Substitutions in a nanobody designed against a Salibacterium protein

Our target is a PD(D/E)XK endonuclease domain-containing protein from Salibacterium, possibly just one domain of it.

The target sequence: MAHKTAITGEVSELTVDRILLANGWQVSKPVVAEAYDRVVIDPANERRLKAQIKTMRVREDRDGALVIPATKGNGSPYTAEDCDLMIGVLGETIYVTETRGILEYWSDETTASQRWVSMEMPRPAGEMLVH

The starting nanobody, numbered sequentially along the chain like the target: QVQLQESGGGLVQAGGSLRLSCTYSGQIGSIESIGWFRQAPGKERETVATIIVFFNQPQYADAVKGRFTISRDNAKDTVYLEMNSLKPEDTAVYYCASILFSDDGSDRINWGQGTQVTVSS

A model of the two together, with the target as the first chain:
Amino acid sequence: MAHKTAITGEVSELTVDRILLANGWQVSKPVVAEAYDRVVIDPANERRLKAQIKTMRVREDRDGALVIPATKGNGSPYTAEDCDLMIGVLGETIYVTETRGILEYWSDETTASQRWVSMEMPRPAGEMLVH
Amino acid sequence: QVQLQESGGGLVQAGGSLRLSCTYSGQIGSIESIGWFRQAPGKERETVATIIVFFNQPQYADAVKGRFTISRDNAKDTVYLEMNSLKPEDTAVYYCASILFSDDGSDRINWGQGTQVTVSS
Repeated sequence: MAHKTAITGEVSELTVDRILLANGWQVSKPVVAEAYDRVVIDPANERRLKAQIKTMRVREDRDGALVIPATKGNGSPYTAEDCDLMIGVLGETIYVTETRGILEYWSDETTASQRWVSMEMPRPAGEMLVH
Repeated sequence: QVQLQESGGGLVQAGGSLRLSCTYSGQIGSIESIGWFRQAPGKERETVATIIVFFNQPQYADAVKGRFTISRDNAKDTVYLEMNSLKPEDTAVYYCASILFSDDGSDRINWGQGTQVTVSS
């Protein structure tokens, strides 16, 4: 039964949506299937960027290295023609990196936030901007 | 290949300020992250502040947040570290480094020669 895998993927996408929105990003979803999951707008520079979202893996055989998988079903990597960003989800943290046309993005646990932009829900998150 | 040259280190009293500069050259289009690391005697090298180039996003170690500011001047191919409210614990050799990420997690890091910062009490 493949329903659990589809739910896990959707939960990862919703986690990214929640965290991006809470950090001031704009998030849009394409109506039809595309090579990217979202179009996002970075609040710091207003760039419109196509994002592919992936659940991260932890490689215990490599001292807990963090991996953002970036391989399509046909074995080829996501490229800059497919998306501008790869976004990895690990629990309540997301990691954002530029798409470089490689099959996997690796970091050790201690340097991940130096390699990739990391985001979590802001604290305190209670302030509301009224516009 | 990227070459990096630091300057601006020195001796300063606690509470003082310094500005470090790092000029980079060579294959600078391959730089994906750039910034400052430090190593105190008997300790491991640690990150101080970096900029992820694609996002132009500064990132800081907790120990320096609110005191240090990293910035980049693309016209001069230079990255700066403004260090304020310096403490004796900030004494270290400061290294500029550029990072090109790899697909297997084995990054290519180019290091500068280092510049000594000494904060006296």

Every structure here, and every change in binding, comes from prediction, not measurement.

We begin with F55W, in the binder's CDR2, and the modelled interaction gets weaker. F55 sits against the target's L85, V96, T97 and V117, a largely hydrophobic patch of strand residues. With tryptophan there, the model cannot place the nanobody reliably. The patch seems to suit a phenyl ring but may lack room for the larger indole. The starting design remains our reference, the best so far, on which each new trial is built.

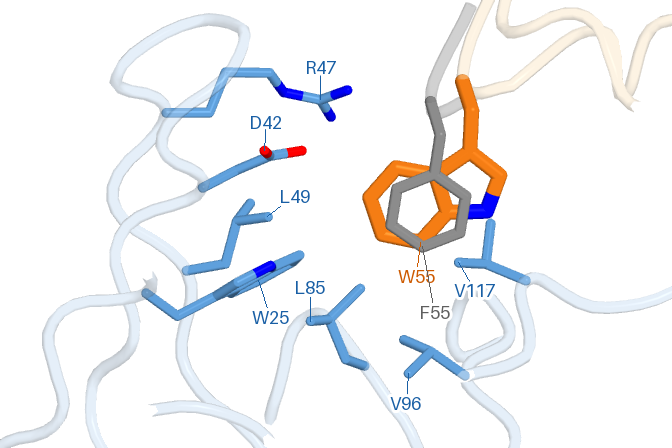
F55W near the target's L85, V96 and V117, with the old side chain in gray, the new one in orange and target residues in blue. In every panel, a dashed line is a polar contact in that particular model; the description keeps to bonds found in a majority of the models.

Next is S102L, in CDR3, and predicted binding is improved. The serine only grazes the target's R100 and R115, and the leucine has no lasting contact at all, but the whole pose shifts. The binder's E32 now lies against R115 and forms a salt bridge with it, and its S33 hydrogen bonds to the backbone of the target's Q114, while its F101 leaves R115. The benefit therefore looks indirect, a matter of how the nanobody is seated. S102L enters the reference.

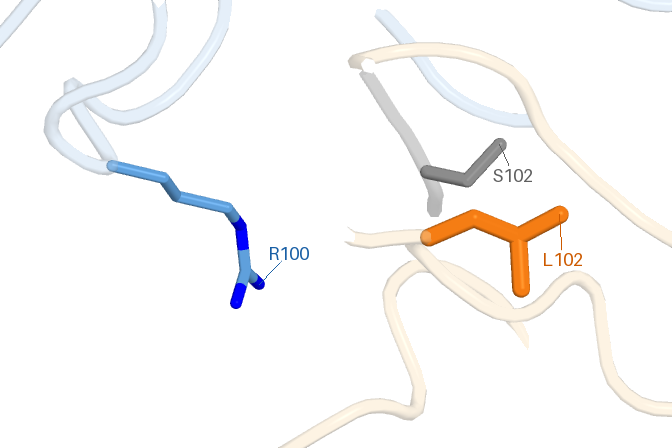
S102L, shown with the target's R100.

Back in CDR2, F54N is predicted to impair binding severely. F54 rests its ring on the target's R47, L85 and E98, and also makes a backbone hydrogen bond to R47. With asparagine, no dependable pose emerges. A small polar amide presumably cannot cover the leucine and the aliphatic stems of the charged residues as a ring does, so we keep F54.

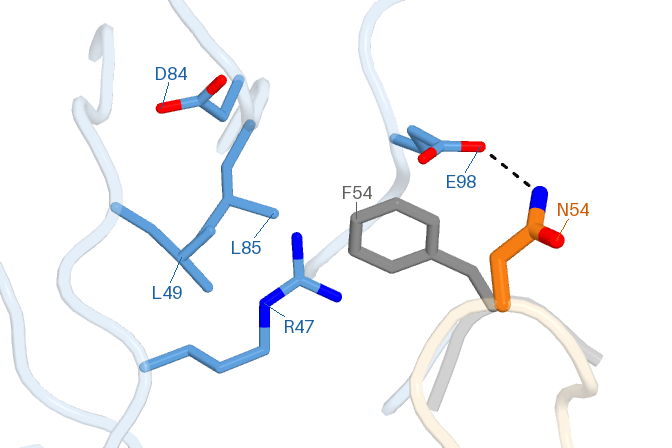
F54N, with the target's R47, L85 and E98.

With G105P, in CDR3, predicted binding is essentially unchanged. The glycine makes a main-chain hydrogen bond with the backbone of the target's W106, a strand residue. Proline, which has no amide hydrogen, loses that bond and leans on W106 instead, while the binder's D107 comes close to the like-charged D108 of the target. The new packing may roughly offset those costs. The reference keeps its glycine.

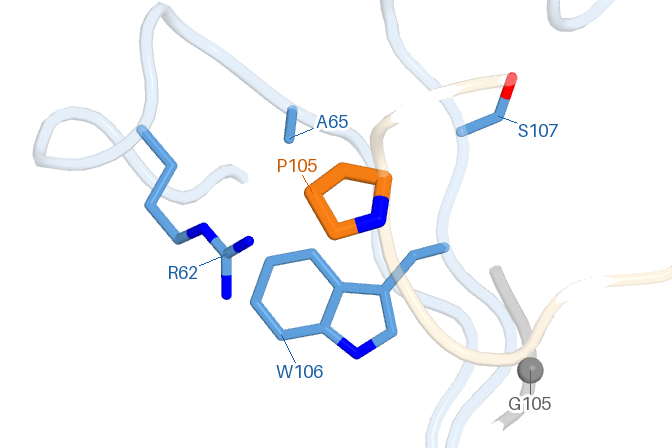
G105P near the target's W106 and S107, with the old binder laid onto the new pose.

I52V trims a methyl group from CDR2, and the predicted effect is about neutral. The isoleucine spans the target's Q114, R115, W116 and V117, whereas valine reaches only W116 and V117. That suggests the hydrophobic end of this stretch is what matters most to position 52. With nothing gained, I52 stays.

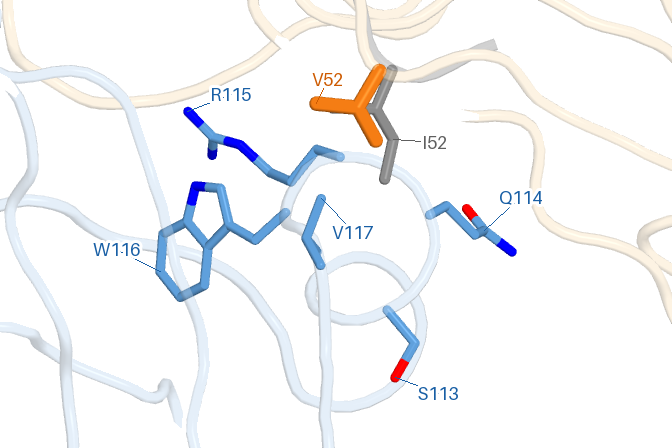
I52V, with the target's Q114, R115, W116 and V117.

Now consider D107G, in CDR3: the modelled interface improves. The aspartate lies against the target's R115 and forms a salt bridge with it, and the glycine hardly reaches that arginine. In exchange, the binder's G105 gains a backbone hydrogen bond to R115. One reading is that R115, already paired with the binder's E32, has little need of another carboxylate, and that glycine lets the loop offer its backbone instead. D107G joins S102L in the reference.

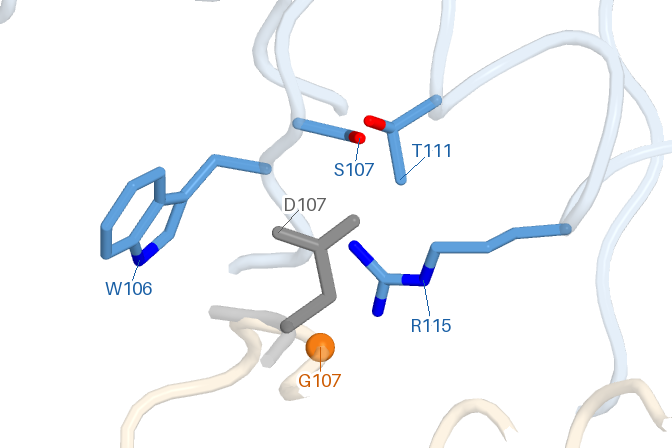
D107G, with the target's W106 and R115.

We return to position 54 with F54K, and the modelled interaction gets much weaker. Lysine keeps contact with the target's E98 but gives up R47 and L85, along with the backbone hydrogen bond. Further away, the binder's F101 loses its hold on the target's Y105. A positive charge beside a glutamate might look attractive, but together with the asparagine result, this points to a need for a broad nonpolar surface. F54 is retained.

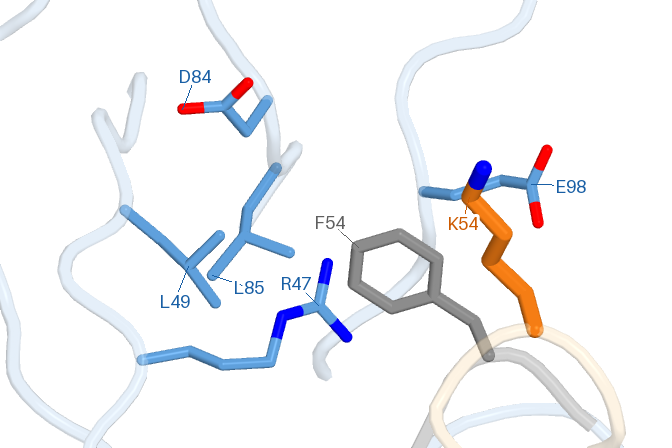
F54K, with the target's R47, L85 and E98.

For Q59Y, in CDR2, predicted binding stays about where it was. The glutamine just brushes S113 in the target's helix, and tyrosine finds no consistent partner. An aromatic ring apparently adds little where it has nothing to rest on, and the reference keeps Q59.

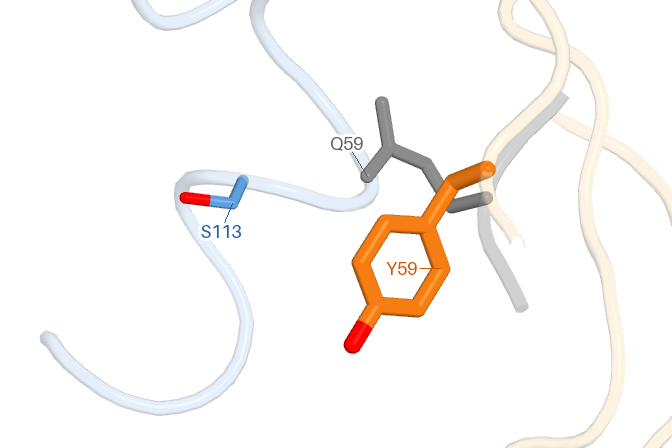
Q59Y, shown with the target's S113.

The predicted effect of G105Y, in CDR3, is negative. Tyrosine spreads over the target's A65, W106, S107 and D108 and keeps the backbone hydrogen bond to R115, but the main-chain bond with W106 disappears. Notice that touching more of the target does not pay here. Proline lost the same bond at no clear cost, though on an earlier reference, so that loss may not be the whole story; the bulky ring may also unsettle the loop. We stay with G105.

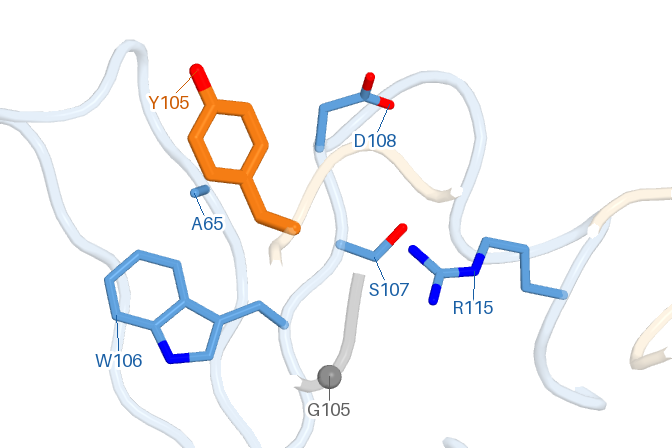
G105Y near the target's A65, W106, S107, D108 and R115, with the old binder laid onto the new pose.

One residue along, S106G is predicted to improve binding. The binder's serine sits against the target's W106, while the glycine that replaces it makes a backbone hydrogen bond to R115. Glycine can adopt backbone angles that other residues resist, and this probably helps the loop turn toward the arginine. We carry S106G forward, so the reference now has glycines from 105 through 107.

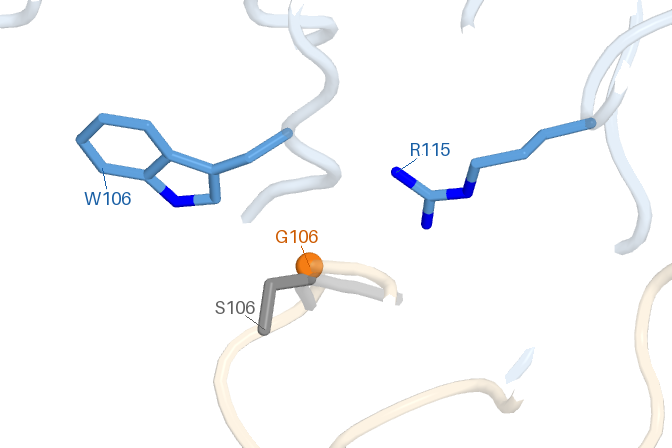
S106G, with the target's W106 and R115.

F101A removes a ring from CDR3, and predicted binding is more or less unchanged. The phenylalanine contacts the target's R100, I102 and Y105, and alanine keeps only R100. Meanwhile the binder's L102 gains a backbone hydrogen bond to R100, which may make up the difference. This ring seems far less essential than the one at 54, although F101 remains in the reference.

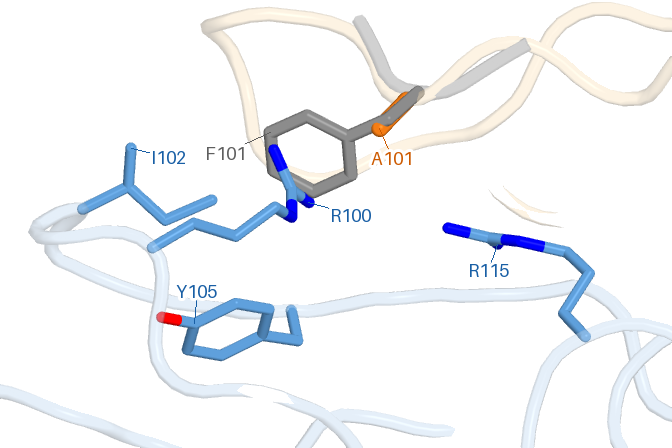
F101A, with the target's R100, I102 and Y105.

With I109R, further along CDR3, the modelled interaction gets stronger. The isoleucine has no stable contact with the target, but arginine reaches Q114 in the target's helix and hydrogen bonds to it. A long side chain tipped with donors suits an exposed glutamine, and the new bond is the likely source of the gain. I109R becomes part of the reference.

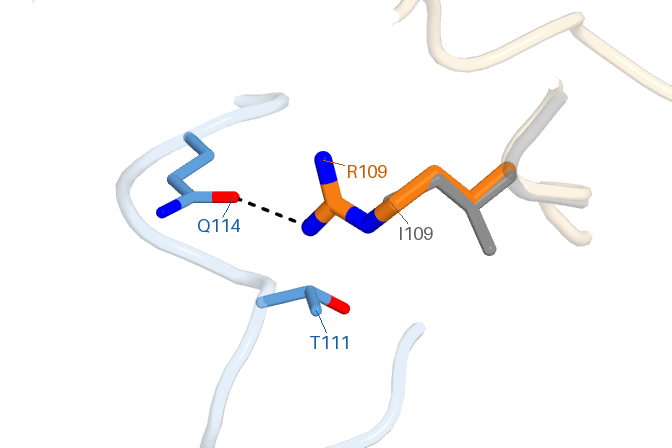
I109R, with the target's T111 and Q114.

Q57K, in CDR2, leaves predicted binding much the same. Both glutamine and lysine lie against the target's V117. The contact probably uses the aliphatic stem they share, with the tip making little difference. Q57 is kept.

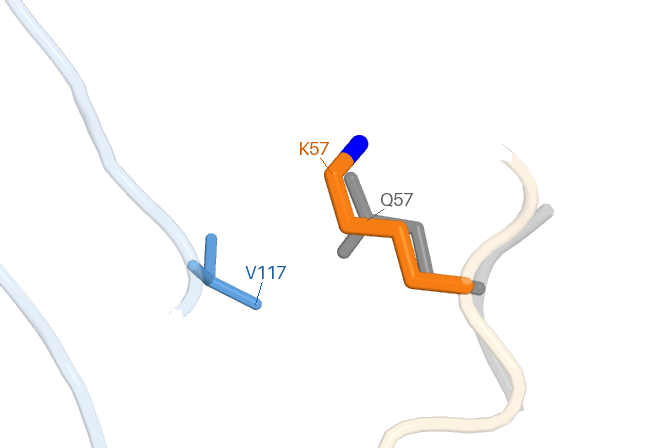
Q57K, shown with the target's V117.

We turn to D104L, in CDR3, and the modelled interface deteriorates. The aspartate both packs against the target's W106 and makes a backbone hydrogen bond to it. Leucine preserves the bond but loses the packing. You might expect a hydrophobic residue to favor a tryptophan, but the short, polar aspartate seems to fit this part of the loop better, and it stays.

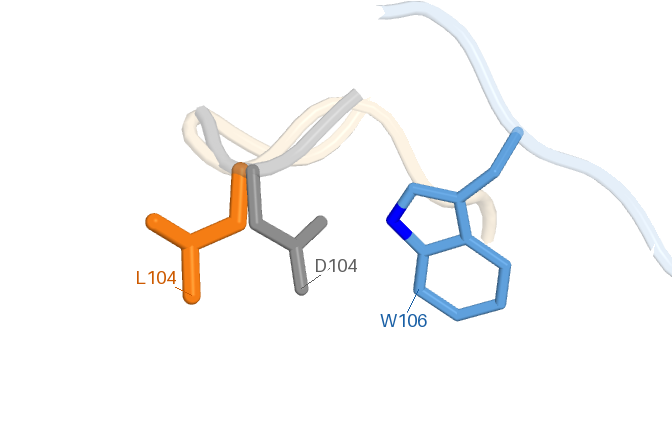
D104L, shown with the target's W106.

At the neighboring position, G105D reduces predicted binding. The aspartate makes only glancing contact with the target's W106, and the glycine's hydrogen bonds to W106 and R115 are gone. The binder's D104 also lets go of W106, and a new main-chain bond between the binder's G106 and the target's D108 does not appear to compensate. The loop seems to have slipped along the target. Of the replacements tried at 105, only proline is tolerated, and glycine remains.

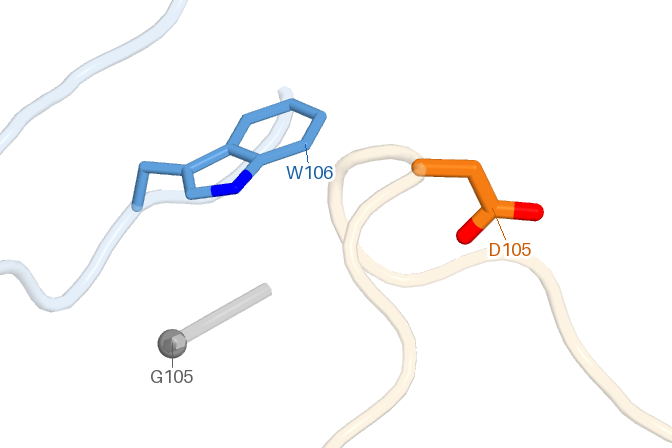
G105D near the target's W106, with the old binder laid onto the new pose.

G107D restores the original aspartate in CDR3, and the predicted effect is strongly negative. The glycine lightly touches the target's W106 and R115; the aspartate holds on to nothing and does not recover its old salt bridge. The binder's E32 and I52 both lose R115, and with it goes the E32 salt bridge. The binder's F101 moves onto the target's Q114 and R115, and its D103 pairs with the target's R100, without making good the loss. As before, aspartate at 107 seems to interfere with a better arrangement around R115. The reference keeps G107.

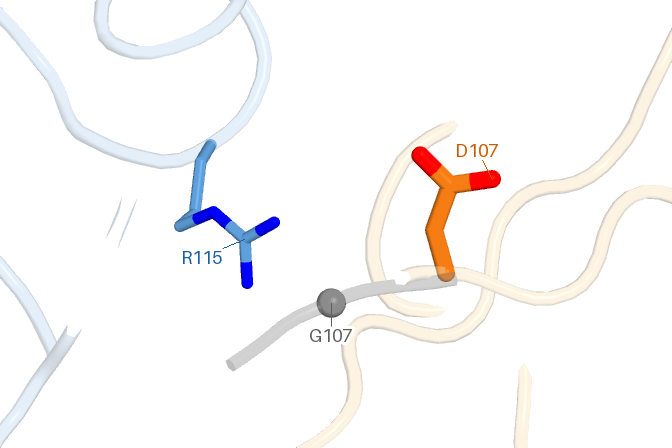
G107D, shown with the target's R115.

D104V, also in CDR3, is predicted to impair binding. Like leucine, valine keeps the backbone hydrogen bond to the target's W106 but no longer packs against it. This time the binder's G105 also loses its bond to R115. Both aliphatic replacements thus fall short, perhaps because the aspartate helps to shape the loop, and D104 is retained.

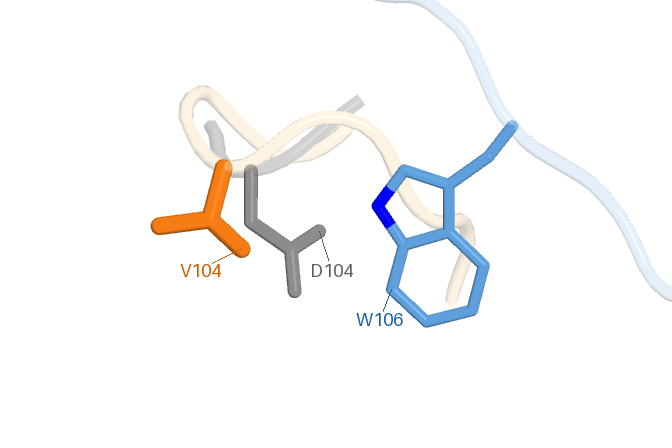
D104V, shown with the target's W106.

With E32A, in CDR1, predicted binding is sharply reduced. The glutamate lies along the target's R115 and forms a salt bridge with it, whereas alanine scarcely meets it. The binder's I52 also loses R115, and its F101 leaves the target's I102 and Y105. New contacts appear, from the binder's G29 to R100, I99 to Q114 and L100 to R115, but they do not rescue the design. The charge pair appears to hold the surrounding interface in place, so E32 stays.

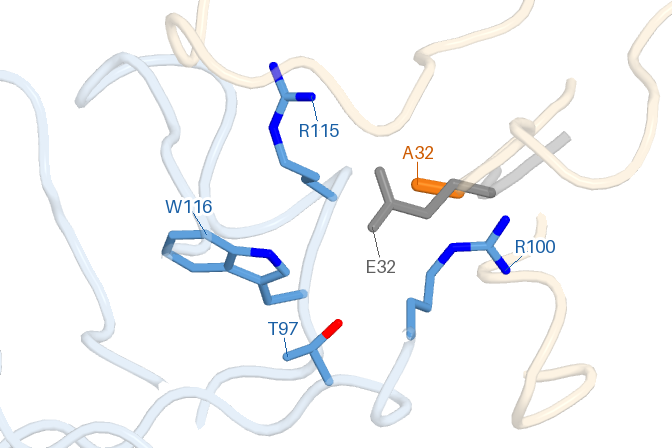
E32A, with the target's R100, R115 and W116.

The best design overall is therefore the reference carrying S102L+S106G+D107G+I109R. Its predicted binding is greatly improved over the start, and its interface is modelled with confidence.

Here is its sequence: QVQLQESGGGLVQAGGSLRLSCTYSGQIGSIESIGWFRQAPGKERETVATIIVFFNQPQYADAVKGRFTISRDNAKDTVYLEMNSLKPEDTAVYYCASILFLDDGGGRRNWGQGTQVTVSS

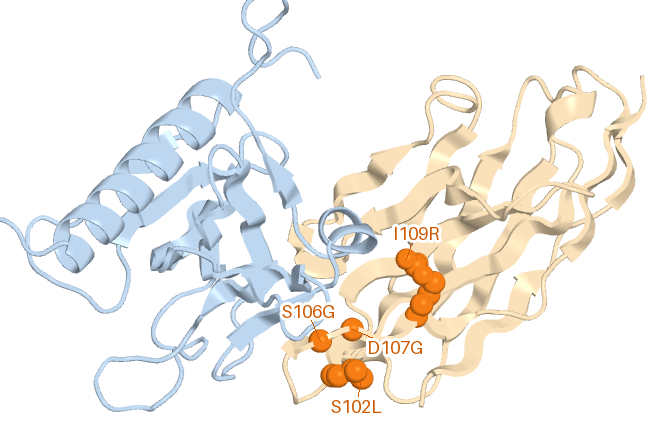
The whole final complex, with the target in pale blue, the binder in pale orange and the side chains that differ from the start as orange spheres.

So what does this target want from a binder? The predictions favor phenylalanines at binder positions 54 and 55, the first against the target's R47, L85 and E98, the second against L85, V96 and V117. Beside them, isoleucine or valine at 52 covers the target's W116 and V117. For the target's R115, they favor a glutamate at binder position 32, supported by backbone hydrogen bonds from a glycine-rich CDR3 at 105 to 107. Aspartate at 104 and glycine at 105 hold the target's W106, arginine at 109 reaches its Q114, and leucine at 102 seems to help indirectly, through the pose. Binder positions 57, 59 and 101 tolerate the substitutions tried.

The predictions argue against asparagine or lysine at 54, tryptophan at 55, aliphatic residues at 104, tyrosine or aspartate at 105, and aspartate at 107. They also argue against removing the acid at 32: both E32 and D107 can form a salt bridge with the target's R115, but only the one from E32 appears worth keeping.